Designing a nanobody against Komagataella Sen15

The target is the tRNA-splicing endonuclease subunit Sen15 domain-containing protein from Komagataella.

Target sequence: MSLLDVVQTNLEHFHFWTHVNILDDFVIQGYPKESLTKNTAQDTLEFVYPAHISQNLSLSDIEGIFNRIDRLLGVRPKRIVIGVVTDDGSVVYYFAHEGLIKPSKV

Starting nanobody, numbered sequentially along the chain: QVQLQESGGGLVQAGGSLRLSCAASGSTDGIRSMGWYRQAPGKEREFVAAIKRDGGTNYADSVKGRFTISRDNAKNTVYLQMNSLKPEDTAVYYCAVVRQRGGIKQYWGQGTQVTVSS

Structure prediction before any mutation:
């Protein structure tokens, strides 16, 4: 079962996402049951990149995901979701933003 | 809302050609790309081709060189010219439109059956 299949199943059957489809064998696209953050417009298409917990994703790797979505669909989301698959097949989800701006203390 | 009207599916012999069409109507401002996905029985729906507002195109590897996506700019209509068809191309083909006005939304047609006989 591929990482794509694991994350797709998790989103559909455990998180009740709708219109869940695989885009060009690299991300899952779909609509969450409810908006993921208060700043997200209702019914916004979200993109989930599946990764194994052992993967090291660089800032360059993350930028490449945004570029590929833009190249394929003509849109650049403000953020994506990373679905991290653990060794027991559970999935943990993180937001990734273009540029990875971390909160800082002033 | 965007409404999508697909046409052009059917039965064709291997090696033959079909042309699919999809016309978008309704809230068509903000359309960023139009494209096609397909779903064979028992398989996941897969990306086939897309054309962006700027004319840029992308194809799945399995169809490169055989399929050509194009667009009529005046009609918000996308076409998929499918040449050198193989039995493996048998699927329901879905038109998809991506629109962005703030959030990103994707709209789907009802699908058109393409059957390629050997």

All structures and binding effects here are computed rather than measured, so they may be mistaken.

Binder S33, in CDR1, rests against target L73 and hydrogen-bonds to its backbone. What happens when S33K puts a long, positively charged side chain there?

Result: A large predicted loss against the starting design. The model cannot place this candidate on the target with confidence. Lysine's size or charge may be hard to accommodate so close to the target backbone.

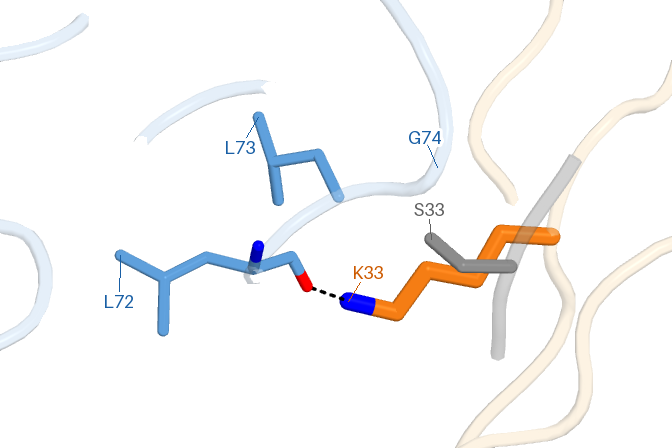
S33K is shown with the old side chain in gray, the new one in orange and target L72, L73 and G74 in blue. In every panel, a dashed line is a polar contact in that particular model; the description keeps to bonds found in a majority of the models.

In CDR3, binder I104 pairs its backbone with that of target L45, and also touches target L45, V75 and P77. How does I104L, a swap between isomers, fare?

Result: Predicted affinity falls. Leucine keeps the backbone hydrogen bond but trades target P77 for target F47, and binder Q100 loses contact with target V75. Since both side chains are hydrophobic, the position of the branch probably matters.

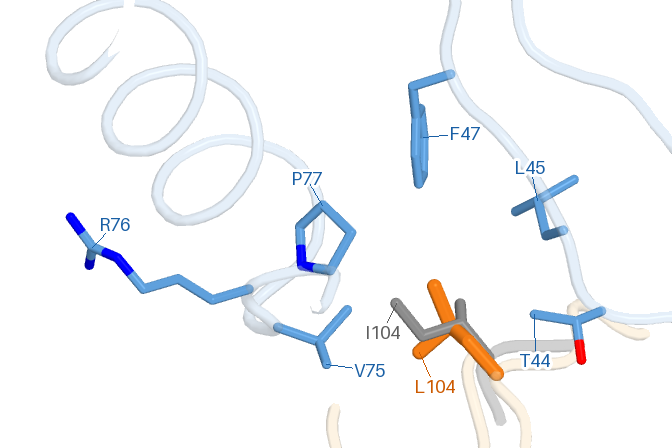
I104L is shown among target L45, F47, V75 and P77.

S33D replaces the binder serine that bonds to the backbone of target L73. What does a short, acidic side chain do here?

Result: This candidate is far less likely to bind, by the model, and has no reliable pose. Aspartate adds charge and cannot donate a hydrogen bond as a hydroxyl can, either of which could be responsible.

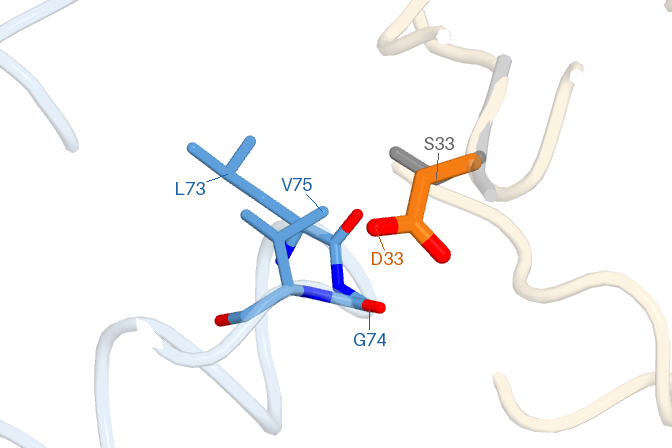
S33D is laid onto the earlier design's pose, beside target L73, G74 and V75.

Binder I104 lies among the nonpolar target residues L45, V75 and P77. How does the model respond to I104K, with its flexible chain and charged tip?

Result: Predicted affinity drops steeply, and no dependable complex emerges. The cost of burying a charge in a hydrophobic patch is a likely cause. The starting nanobody is still the best design so far.

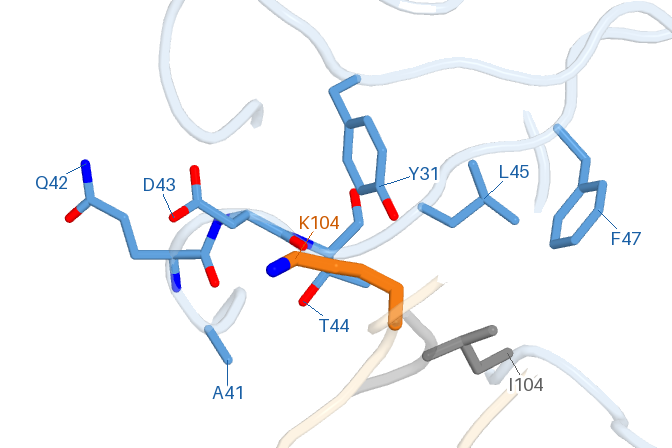
I104K is overlaid on the earlier design's pose, with target Y31, D43, L45 and F47.

Binder A50, in CDR2, only grazes target L72. What follows when A50L enlarges this side chain?

Result: A predicted gain, and A50L is carried forward. Leucine reaches target L72, L73 and G74, plausibly filling space that alanine leaves empty. Binder Y37 gains a hydrogen bond to the backbone of target L72, although some contacts go, including the bond from binder R32 to target G74.

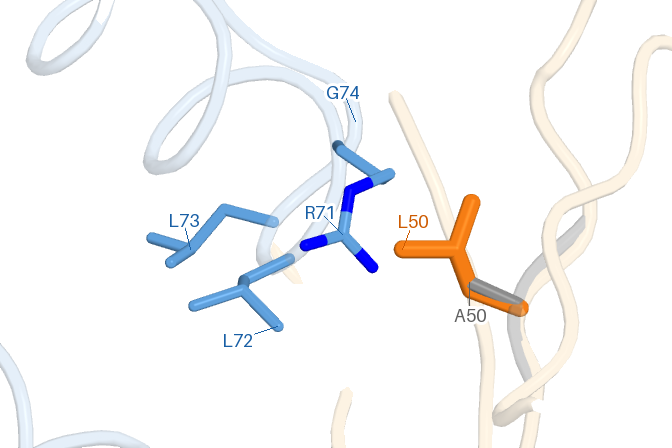
A50L appears near target L72, L73 and G74, with the old binder laid onto the new pose.

In the A50L design, binder K105 of CDR3 leans on target D43. Does K105R, which keeps the positive charge, make a difference?

Result: Predicted binding is essentially unchanged, so lysine stays. Arginine adds contact with target Y31 and a hydrogen bond to the backbone of target D43, a reminder that extra contacts need not bring a predicted benefit.

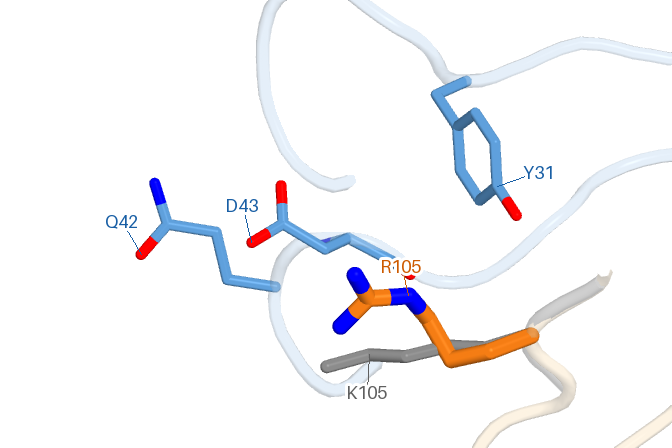
K105R is shown with target Y31, Q42 and D43.

Binder L50 now sits against target L72, L73 and G74. What if L50R puts a charged hydrogen-bond donor in its place?

Result: The candidate is expected to be a weaker binder, and leucine is kept. Arginine bonds to the backbone of target L72 and touches L73, but the pose shifts and binder framework residues Y37 and F47 lose contacts. A medium-sized nonpolar side chain seems to fit this leucine-rich surface better.

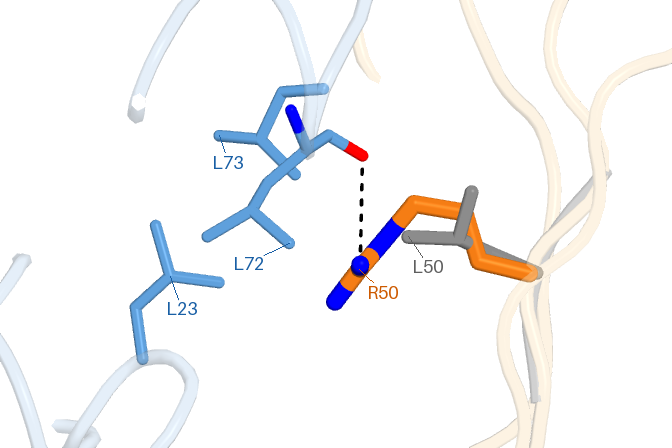
L50R appears with target L23, L72 and L73, the old binder laid onto the new pose.

Binder I104 still combines a backbone bond to target L45 with packing against target L45, V75 and P77. What does the rigid ring of I104P do?

Result: The edit is predicted to impair binding severely. The backbone bond survives and binder K105 gains a salt bridge to target D43, but the packing at position 104 disappears. Together with leucine and lysine, this suggests that the patch needs isoleucine's shape as well as its nonpolar character.

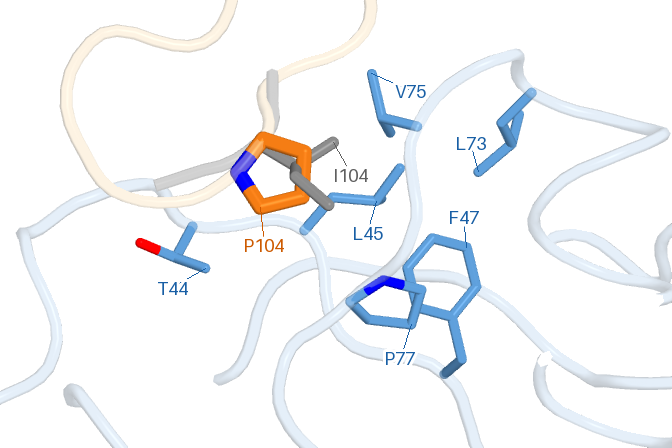
I104P is drawn among target L45, F47, V75 and P77.

In the best design so far, binder S33 retains its hydrogen bond to the backbone of target L73. How does S33E, an acid with a longer reach than aspartate, perform?

Result: A large predicted loss, with no trustworthy pose from which to read contacts. Both signs of charge fare poorly here, which points to a preference for a small, neutral residue.

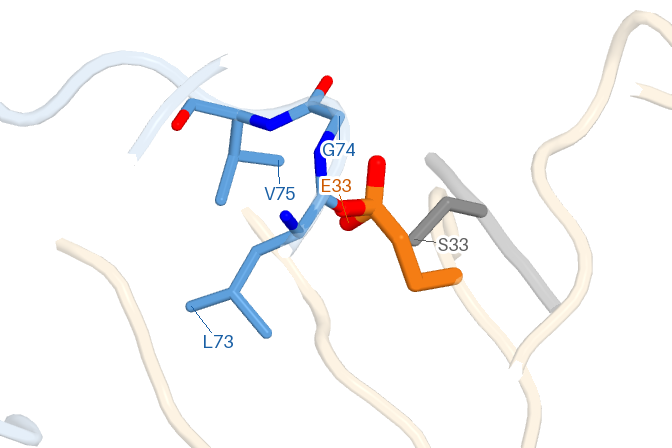
S33E is shown beside target L73, G74 and V75.

Binder N58, in CDR2, touches R71 in a target helix and hydrogen-bonds to its backbone. What comes of N58L, similar in size but nonpolar?

Result: Predicted affinity falls sharply. Leucine touches target L72 instead, and the hydrogen bond is gone. Binder Y37 also loses target L23, while binder F47 and L50 lose target L72. The amide may act as an anchor that keeps this face of the nanobody seated.

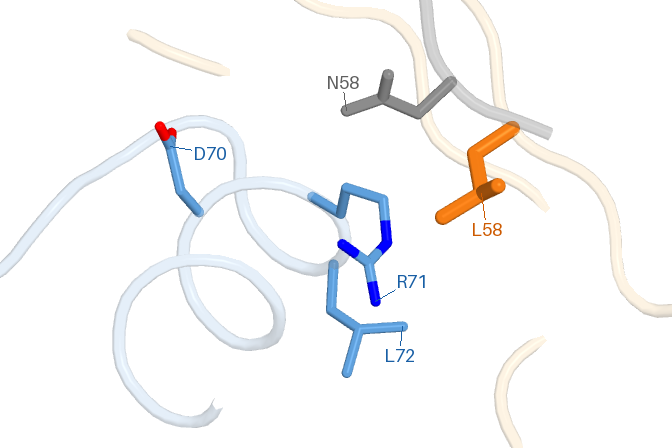
N58L is shown next to target D70, R71 and L72.

Binder G103, in CDR3, makes only glancing contact with target A41 and T44. What is the effect of giving it a side chain through G103N?

Result: The model finds no clear difference, and glycine remains. Asparagine rests on target T44, and binder I104 gains a backbone hydrogen bond to that residue. These additions apparently contribute little overall.

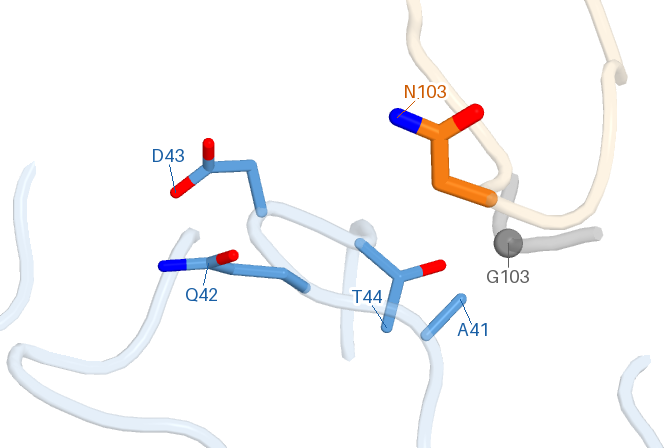
G103N is drawn alongside target A41, Q42, D43 and T44.

Target R71, whose backbone bonds to binder N58, carries a positive side chain. What happens when N58D sets a negative charge beside it?

Result: A predicted loss, though milder than with leucine. Aspartate forms a salt bridge with target R71 but gives up the backbone bond, and binder L50 loses target L72 and G74. Both replacements at position 58 remove that bond, so it is probably worth more than what either offers in return.

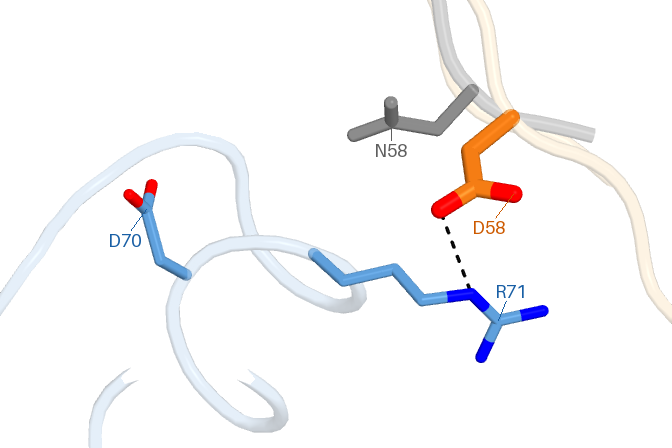
N58D is shown with target D70 and R71.

Binder V98, in CDR3, contacts target L73 and V75. How does the A50L design take V98Y, which introduces a large ring tipped with a hydroxyl?

Result: Predicted affinity rises, and V98Y joins A50L in the best design so far. Tyrosine keeps valine's partners, extends to target L45 and Q29, and hydrogen-bonds to Q29. The pose shifts, with binder Y37 now engaging target N21 and Q29, while binder Y37, F47 and L50 give up contacts with target L72. The ring likely suits the nonpolar surface while its hydroxyl meets a polar neighbour.

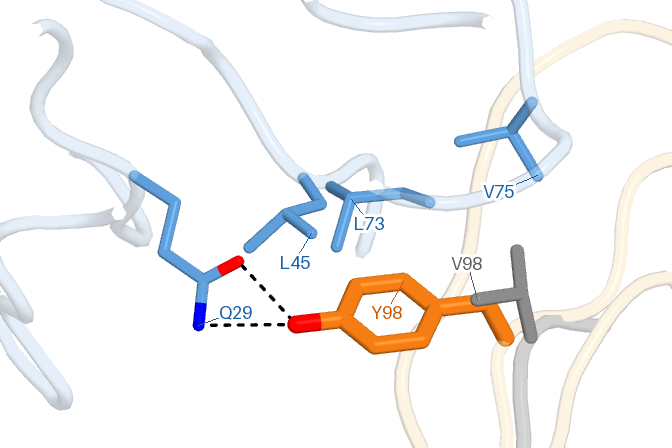
V98Y is shown among target Q29, L45, L73 and V75.

In this new pose, binder Q106 of CDR3 makes a backbone hydrogen bond to target Y31. What does Q106L do by exchanging the side-chain amide for hydrocarbon?

Result: This candidate is expected to be a stronger binder, so Q106L is kept too. The backbone bond persists and leucine adds packing against target L45, presumably extending the hydrophobic contact made by binder Y98 and I104. That appears to outweigh losses elsewhere, such as the bond from binder R32 to target G74.

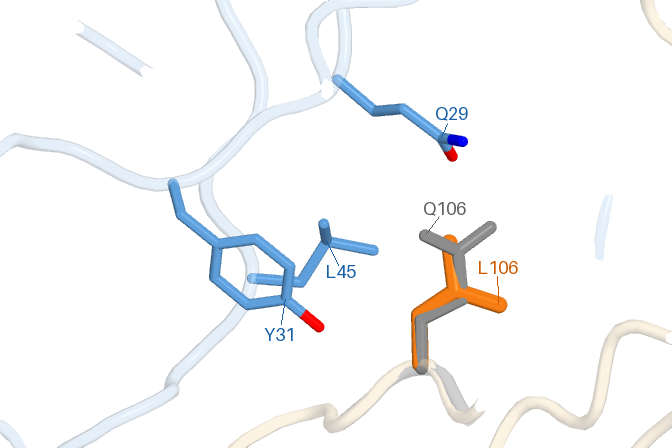
Q106L is drawn with target Q29, Y31 and L45.

Binder Y98 bonds to target Q29 and lies against target L45, L73 and V75. With binder L106 also touching target L45, what does the reversal Y98V do?

Result: A large predicted loss, so tyrosine stays. Valine reaches only target L73 and V75. The pose shifts, bringing new framework bonds to target D24 but taking binder Y37 off target N21 and Q29. Tyrosine seems to set the nanobody's orientation, a role that L106 does not take over.

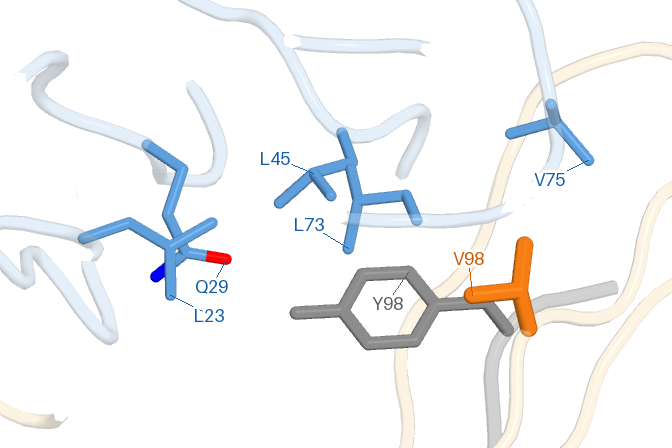
Y98V is shown with target L23, Q29, L45, L73 and V75.

Binder Q100, in CDR3, touches target V75 and hydrogen-bonds to the backbone of target R76. How does the broad aromatic side chain of Q100W fare?

Result: The edit is predicted to impair binding and is dropped. Tryptophan merely brushes target R76 and K78, keeping neither of glutamine's interactions. A slimmer polar side chain probably fits this target loop better.

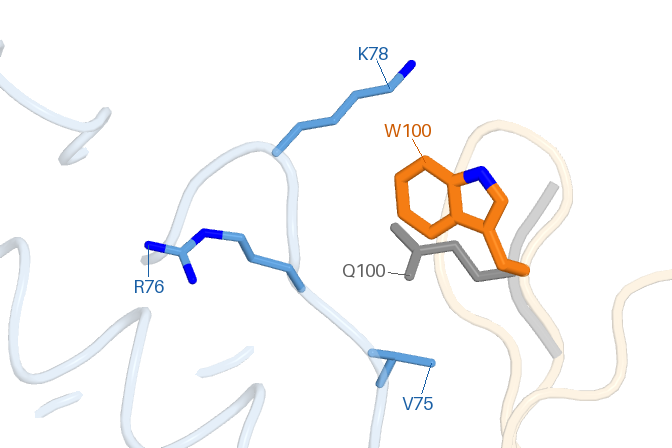
Q100W is shown beside target V75, R76 and K78.

Binder S33 still bonds to the backbone of target L73 in the current pose. What happens with S33R, whose side chain can also donate hydrogen bonds?

Result: By the model, this candidate is much less likely to bind. Arginine touches target L72 and L73 and bonds to the L72 backbone, but binder Y37 loses target N21 and Q29, and binder K52 loses its bond to target R71. As with the other edits here, bulk or charge may be responsible, and these candidates cannot separate the two.

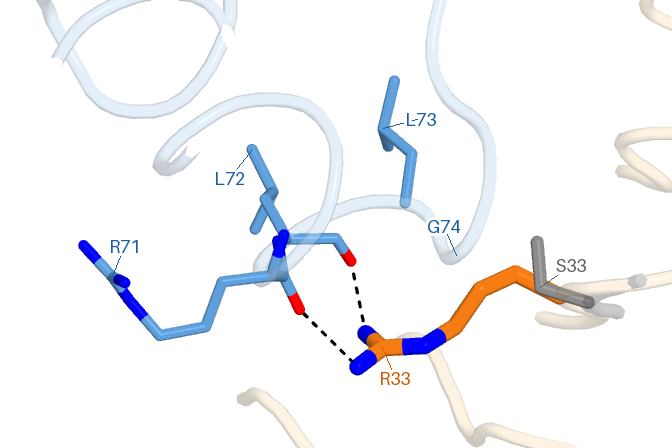
S33R is drawn near target R71, L72, L73 and G74.

Binder R32, in CDR1, rests against the nonpolar target residue V75. What does R32I change by placing a shorter, hydrophobic side chain there?

Result: Predicted affinity falls, and arginine is retained. Isoleucine still touches target V75, so the local contacts do not explain the outcome. Elsewhere some packing is gained, but binder Y37 loses target N21 and L23, and binder L50 loses target L73.

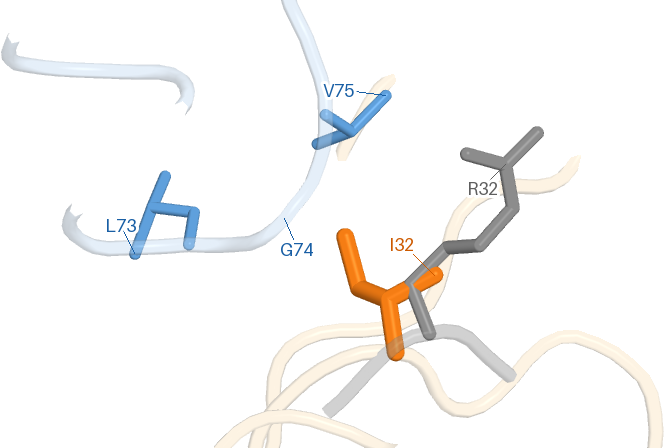
R32I is shown with target L73, G74 and V75.

The best design overall combines A50L, V98Y and Q106L. Its interface is modelled with confidence, and it is expected to be a far stronger binder than the starting nanobody.

Final sequence: QVQLQESGGGLVQAGGSLRLSCAASGSTDGIRSMGWYRQAPGKEREFVALIKRDGGTNYADSVKGRFTISRDNAKNTVYLQMNSLKPEDTAVYYCAVYRQRGGIKLYWGQGTQVTVSS

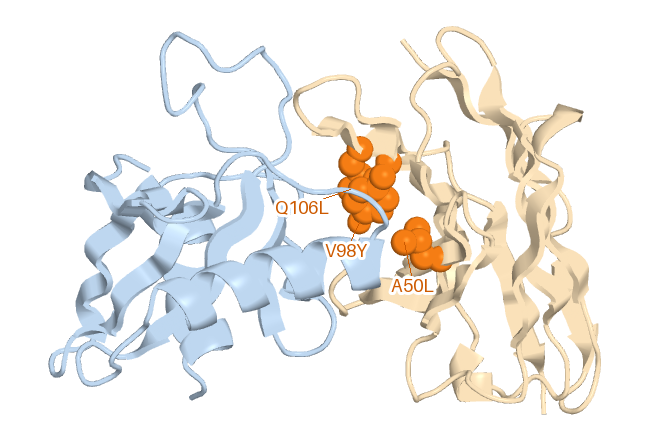
The whole final complex shows the target in pale blue and the binder in pale orange, with the side chains from A50L, V98Y and Q106L as orange spheres.

The predictions favor a binder that covers the target's nonpolar L45, L73, V75 and P77 with well-fitted side chains. On the binder, that means leucine at 50 against target L73, leucine at 106 against target L45, and isoleucine at 104, combining packing with backbone pairing. Tyrosine at 98 spans the patch and bonds to target Q29, in a pose where binder Y37 meets target N21, L23 and Q29.

Around that core, the predictions favor neutral polar residues that bond to the target backbone: a small serine at binder position 33, asparagine at 58 and glutamine at 100. Arginine is preferred to isoleucine at 32, while the edits tried at 103 and 105 make little difference. The changes to avoid, by the model, are larger, charged residues at 33, positive charge at 50 or 104, a different side-chain shape at 104, and trading the backbone bonds at 58 or 100 for hydrophobic bulk or, at 58, a salt bridge.